# Nanobody design against a winged helix-turn-helix protein

The target is a winged helix-turn-helix domain-containing protein from Bacillales.

Target sequence: MACMTDTGHLSESAKKLLKSIEKDNLTAQEISKKVGLPLFKVRSSLREMEELDLVVKDGDKFKMAPRAKEYFG

Starting nanobody, numbered sequentially along the chain: EVQLQASGGGFVQPGGSLRLSCAASGATSNIYAVGWFRQAPGKEREFVSAIMWSSGDTHYYADSVKGRFTISRDNSKNTVYLQMNSLRAEDTATYYCAWEQEYSSGELYEYWGQGTQVTVSS

Structure prediction before any mutation:
Amino acid sequence: MACMTDTGHLSESAKKLLKSIEKDNLTAQEISKKVGLPLFKVRSSLREMEELDLVVKDGDKFKMAPRAKEYFG
Amino acid sequence: EVQLQASGGGFVQPGGSLRLSCAASGATSNIYAVGWFRQAPGKEREFVSAIMWSSGDTHYYADSVKGRFTISRDNSKNTVYLQMNSLRAEDTATYYCAWEQEYSSGELYEYWGQGTQVTVSS
Repeated sequence: MACMTDTGHLSESAKKLLKSIEKDNLTAQEISKKVGLPLFKVRSSLREMEELDLVVKDGDKFKMAPRAKEYFG
Repeated sequence: EVQLQASGGGFVQPGGSLRLSCAASGATSNIYAVGWFRQAPGKEREFVSAIMWSSGDTHYYADSVKGRFTISRDNSKNTVYLQMNSLRAEDTATYYCAWEQEYSSGELYEYWGQGTQVTVSS
């Protein structure tokens, strides 16, 4: 899943996921339930976002990386 | 225990259509979501489409397939389909279905089927 648009902005689904961990570190399971997305979709998105330095994994939890704010449009 | 059977793959020319099926057998209660993924050689597995079971059948599509692919389920709710239209060479991949079930603990468990090959070639 592409978390960036052709113009270099975050997709709406990527923004929704990142918003869910803005104030709390959450597991993929917790994100799935909070956002209402399939777990396999959340896991795919988190892998892509980690590769782009938008999230940081801490154990089994994920938090928003500082660089993510540069891509909020 | 849930077992998944993905089928419907094949060889097709660009612009053609295929319909994939994912049938579940065994204990299929408490389904949370069902989805399709694909993997081309040398690439990571990528999300294609998903349908949420209890949220009014909400559908999700990867941007690369929107308008061309349609996910659906039949009335028995044990089979999910992916209708693939206007196929392109870049759709060539092994397609996998996945079922997610929710346990009483609230924990989600993923079940994956064996893949079915889709080859789009002129």

Every structure here is predicted, and every binding outcome is computed from those structures rather than measured.

## CDR3 and the target's Gln29

Candidate 1 is E107H/L108K. In the binder's CDR3, Glu107 grazes target Gln29, while Leu108 makes a backbone hydrogen bond to it and rests against target Lys33 and Leu39. The pair is predicted to help binding and is carried forward.

His107 now lies against Gln29 and hydrogen-bonds to it. Lys108 trades the Lys33 contact for a hydrogen bond to target Ser32, while binder Tyr32 leaves Ser32 and Lys33 for target Pro38. Polar partners probably suit this helix, though neither change is tested alone.

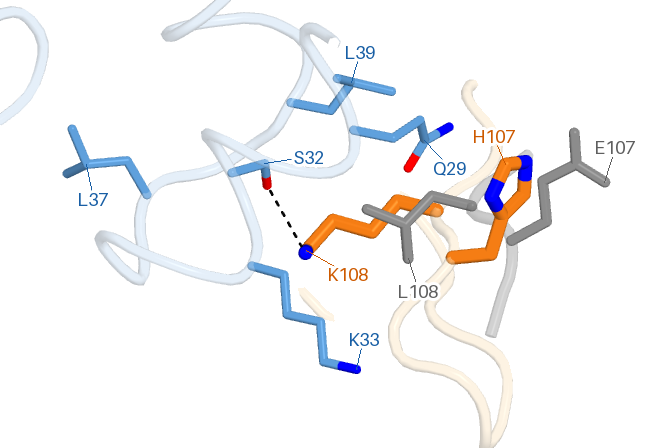
E107H/L108K near target Gln29, Ser32 and Leu39, with old side chains gray, new ones orange and target residues blue. Dashes in these pictures mark polar contacts in a single prediction; some don't hold up in repeat predictions, and the text doesn't count them.

Candidate 2, K108Y/E110D, replaces the new lysine and binder Glu110, which contacts target Phe40, hydrogen-bonds to its backbone and forms a salt bridge with target Arg43. With these changes, the predicted interaction is severely undermined. No reliable pose emerges, so contacts cannot explain the result.

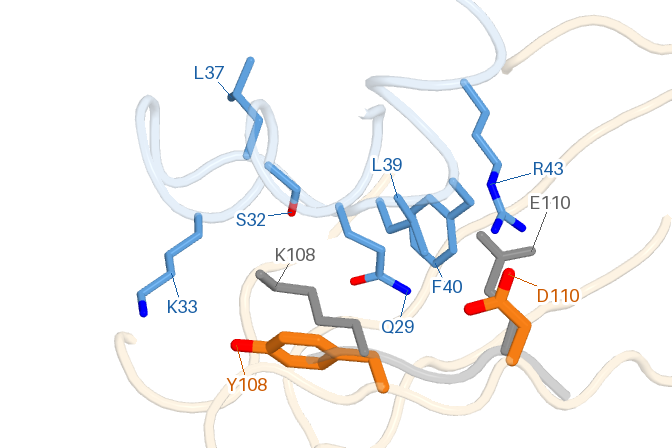
K108Y/E110D overlaid on the earlier pose, near target Ser32, Phe40 and Arg43.

Candidate 3 is G35I/H107D. Binder Gly35 skims target Phe40, and His107 bonds to target Gln29. The pair appears highly detrimental to predicted binding. The binder's placement becomes uncertain; isoleucine may need room that glycine leaves for Phe40.

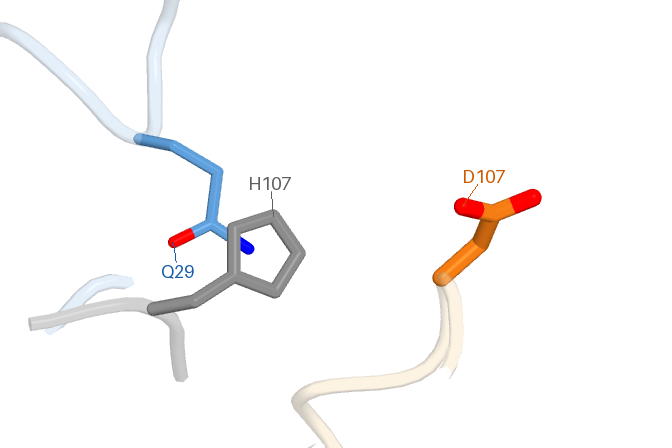
H107D overlaid on the earlier pose, beside target Gln29.

## Around the target's Pro38 and Phe40

Candidate 4, A33F/M52Y, changes two binder residues lying against target Pro38. Evaluation predicts that it hurts binding badly. No dependable complex forms in the model, perhaps because two added rings crowd the proline.

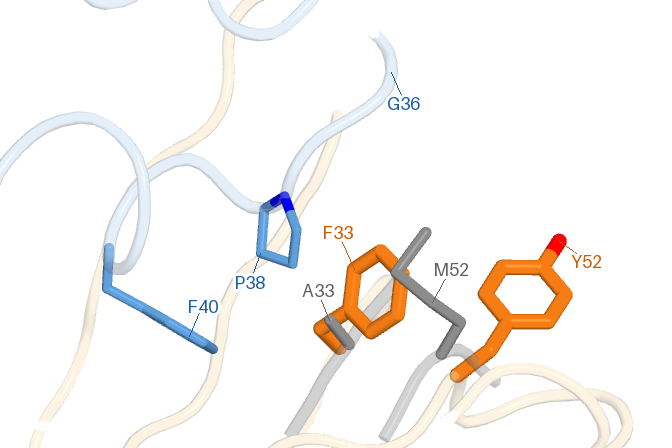
A33F/M52Y near target Gly36, Pro38 and Phe40.

Candidate 5 is E100V/K108Q. Binder Glu100 lies along target Pro38, Leu39 and Phe40, hydrogen-bonding to the backbone of the latter two, and Lys108 bonds to target Gln29 and Ser32. The changes greatly weaken the modelled interaction. The new contacts are unresolved, but valine's side chain cannot hydrogen-bond, a plausible cost.

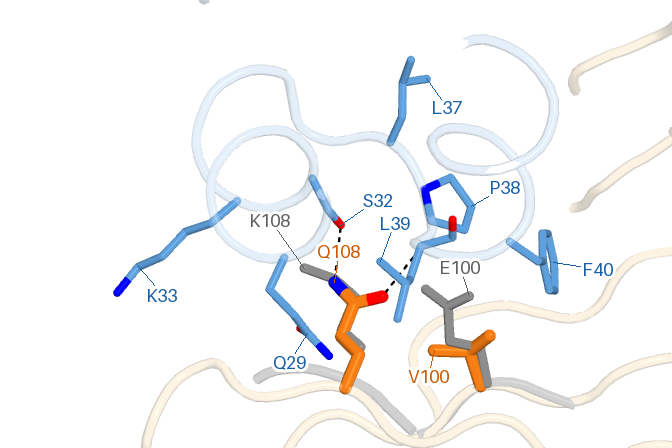
E100V/K108Q near target Ser32, Leu39 and Phe40.

Candidate 6 is V34M/E110T. Binder Val34 scarcely reaches target Phe40, while Glu110 bonds to the Phe40 backbone and pairs with target Arg43. The changes appear beneficial to predicted binding, giving a new best design so far.

Met34 remains marginal, and Thr110 stays against Phe40 without either polar link. Binder Ala33 and Trp112 now meet Phe40 too, and binder Phe37 meets target Ser44. A closer fit around the Phe40 ring may outweigh the lost salt bridge.

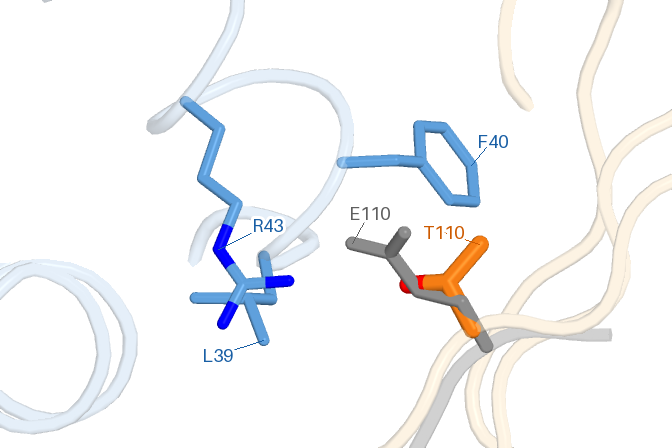
E110T near target Leu39, Phe40 and Arg43.

Candidate 7 is A33S/T110D. Both original binder residues touch target Phe40, and Ala33 also touches target Pro38. The pair is computed to hurt binding sharply. The geometry is unsettled, but added polarity beside an aromatic ring could be unfavorable.

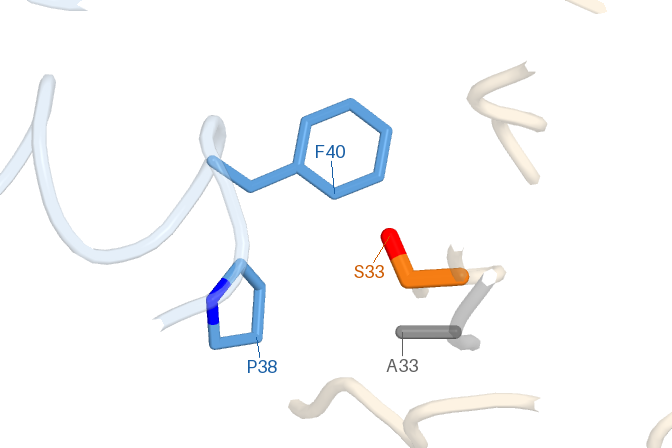
A33S beside target Pro38 and Phe40.

Candidate 8, G106A/T110G, alters binder Gly106, which brushes target Gln29, and Thr110, which sits against target Phe40. The predicted interaction is heavily undermined, with no trustworthy pose. Glycine at 110 may leave the ring uncovered, or alanine at 106 may restrict the loop.

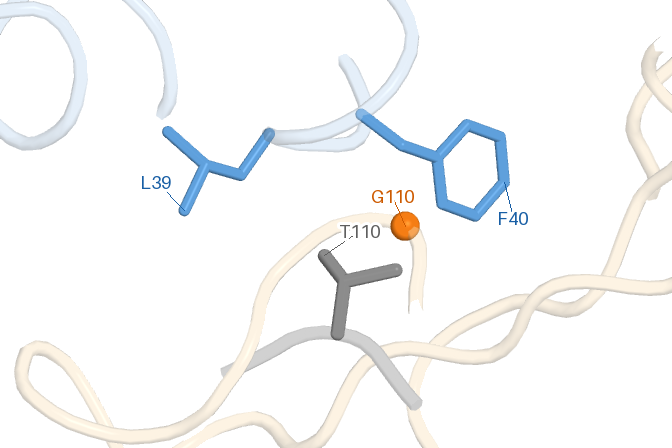
T110G overlaid on the earlier pose, near target Leu39 and Phe40.

## The target's Leu39–Phe40 backbone and its surroundings

Candidate 9 is W99V/E100D. Binder Trp99 has no consistent target contact, while Glu100 bonds to the backbone of target Leu39 and Phe40. The pair appears beneficial to modelled binding and joins the best design so far.

Asp100 preserves the glutamate's contacts, Val99 just reaches Phe40, and binder Tyr32 gains a hydrogen bond to the backbone of target Gly36. Binder Trp112 leaves Phe40, and binder Asp63 nears the like-charged target Asp6. Carboxylates suit the exposed backbone NH groups at the start of a helix, and the shorter one may fit better here, though removing the tryptophan could matter as much.

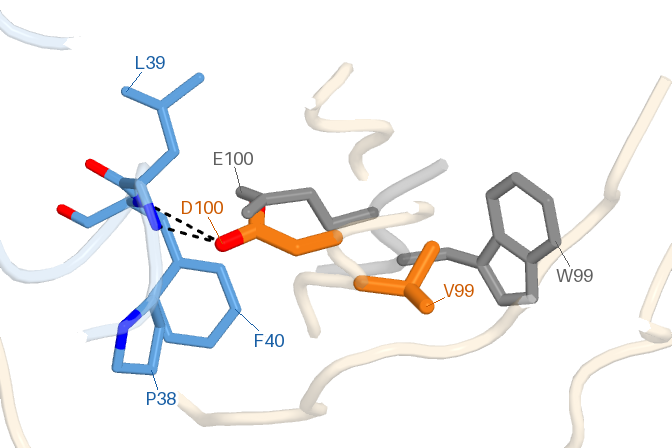
W99V/E100D near target Pro38, Leu39 and Phe40.

Candidate 10, G35R/G106K, replaces binder glycines that lightly touch target Phe40 and Gln29, respectively. It is predicted to hurt binding severely. The model finds no convincing arrangement, possibly because a long, charged side chain cannot fit beside Phe40.

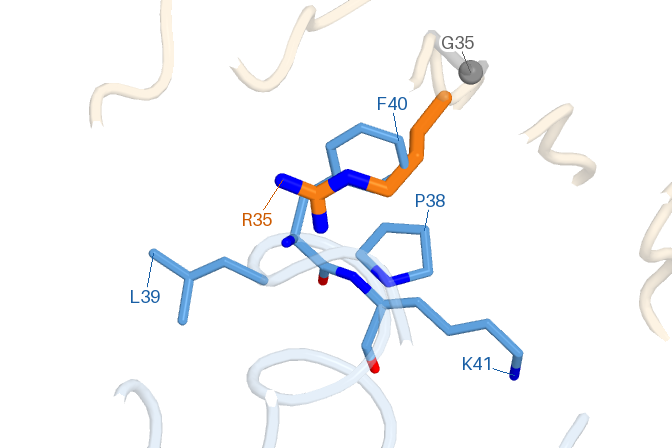
G35R overlaid on the earlier pose, near target Phe40 and Lys41.

Candidate 11 is A33I/H107Q. Binder Ala33 sits against target Pro38 and Phe40, and His107 bonds to target Gln29. Due to these changes, the computed interaction is much weaker. Without a reliable pose, crowding at position 33 is only a guess.

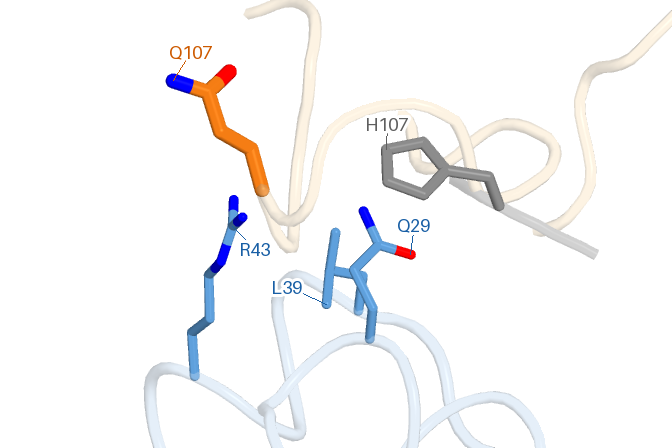
H107Q overlaid on the earlier pose, near target Gln29, Leu39 and Arg43.

Candidate 12 is Y32F/D100N. Both original binder residues hydrogen-bond to target backbone, Tyr32 at Gly36 and Asp100 at Leu39 and Phe40. The pair appears strongly detrimental to predicted binding, and placement is unclear. Shapes hardly change, suggesting that the hydroxyl, the negative charge or both matter.

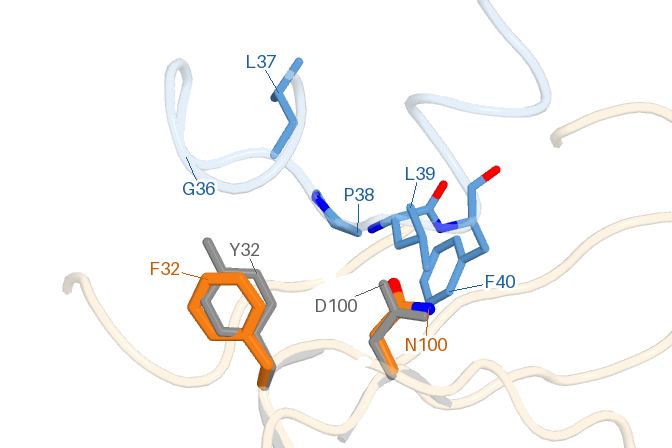
Y32F/D100N overlaid on the earlier pose, near target Gly36, Leu39 and Phe40.

Candidate 13, A50I/D100Y, changes binder Ala50, which abuts target Phe40, and the backbone-binding Asp100. Evaluation predicts a large loss of binding. No credible pose remains; added bulk and the missing carboxylate are both possible causes.

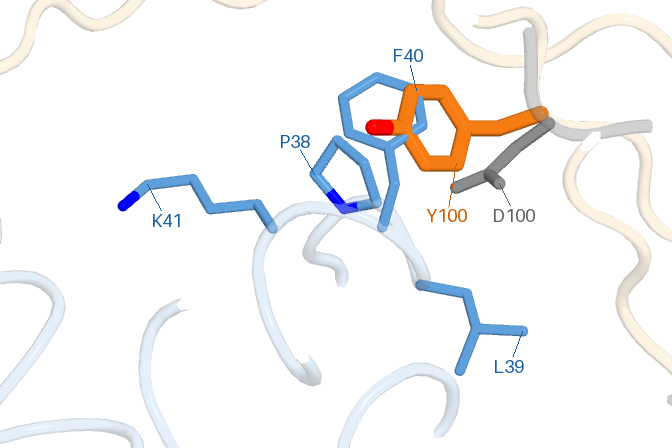
D100Y overlaid on the earlier pose, near target Pro38, Leu39 and Phe40.

## CDR1, CDR2 and the target's Gly36–Pro38 loop

Candidate 14 is M34S/A50V. Binder Met34 only grazes target Phe40, whereas Ala50 rests against it. The changes substantially undermine the predicted interaction.

Ser34 stays marginal and Val50 touches both target Pro38 and Phe40, but binder Tyr32 loses its bond to target Gly36, and binder Tyr60 leaves target Lys41. Valine may nudge the target out of position, or serine may support CDR1 less well.

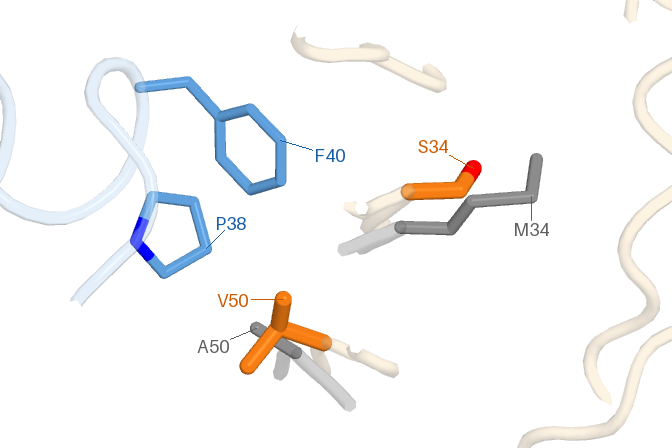
M34S/A50V near target Pro38 and Phe40.

Candidate 15 is M52T/D100M. Binder Met52 touches target Pro38, and Asp100 holds the adjoining target backbone. The pair appears very harmful to computed binding. The pose is indeterminate, but the result fits a need for an acid at position 100.

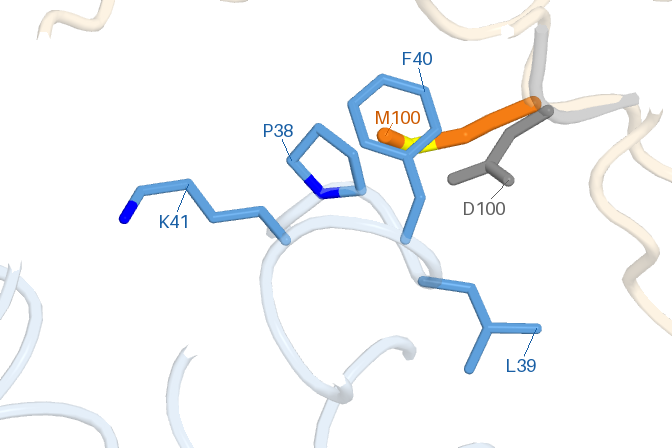
D100M overlaid on the earlier pose, near target Pro38, Leu39 and Phe40.

Candidate 16 is Y32G/K108N. Binder Tyr32 engages target Gly36 and Pro38, while Lys108 engages target Gln29, Ser32 and Leu39. The pair is predicted to hurt binding greatly.

Gly32 makes no lasting contact, and Asn108 keeps Gln29 and Leu39 but lacks the Ser32 bond. New hydrogen bonds from binder Tyr60 and Gly106 apparently do not compensate.

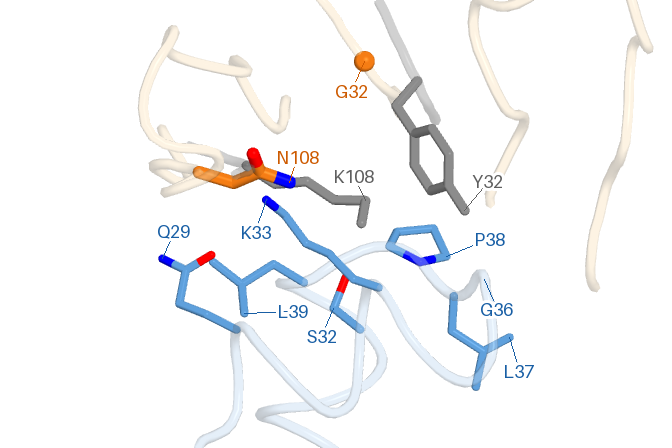
Y32G/K108N near target Gln29, Ser32, Gly36 and Pro38.

## The whole interface

The best design overall is candidate 9, carrying V34M/W99V/E100D/E107H/L108K/E110T. It is predicted to bind far better than the starting nanobody.

Final sequence: EVQLQASGGGFVQPGGSLRLSCAASGATSNIYAMGWFRQAPGKEREFVSAIMWSSGDTHYYADSVKGRFTISRDNSKNTVYLQMNSLRAEDTATYYCAVDQEYSSGHKYTYWGQGTQVTVSS

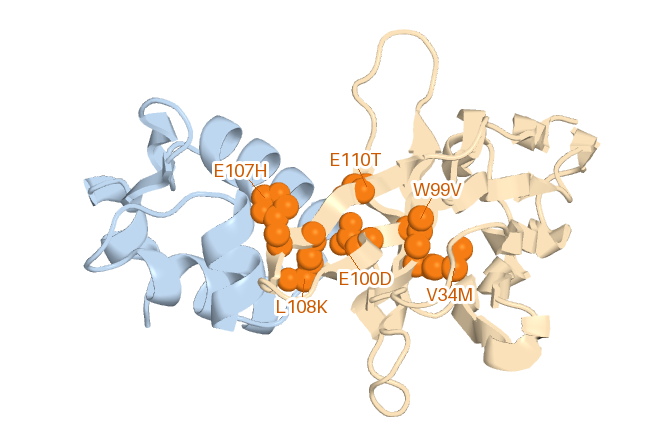
The final complex, with the target pale blue, the binder pale orange and side chains that differ from the start as orange spheres.

The predictions favor a close, largely nonpolar fit around target Pro38 and Phe40. The binder supplies it with small alanines at 33, 50 and 98, alongside Phe37, Met52 and Thr110, while its framework residues Phe47 and Tyr60 meet target Lys41.

They also favor an acid at binder position 100 facing the backbone of target Leu39 and Phe40. Hydrogen-bonding side chains complete the interface: Tyr32 for target Gly36, His107 for target Gln29 and Lys108 for target Ser32.

Because every change comes paired, preferences at single positions remain inferences. With that caveat, the predictions argue against added bulk at binder positions 33, 35 and 50, aspartate or glycine at 110, replacing Tyr32, Gly106 or Lys108, and, most consistently, losing the carboxylate at 100.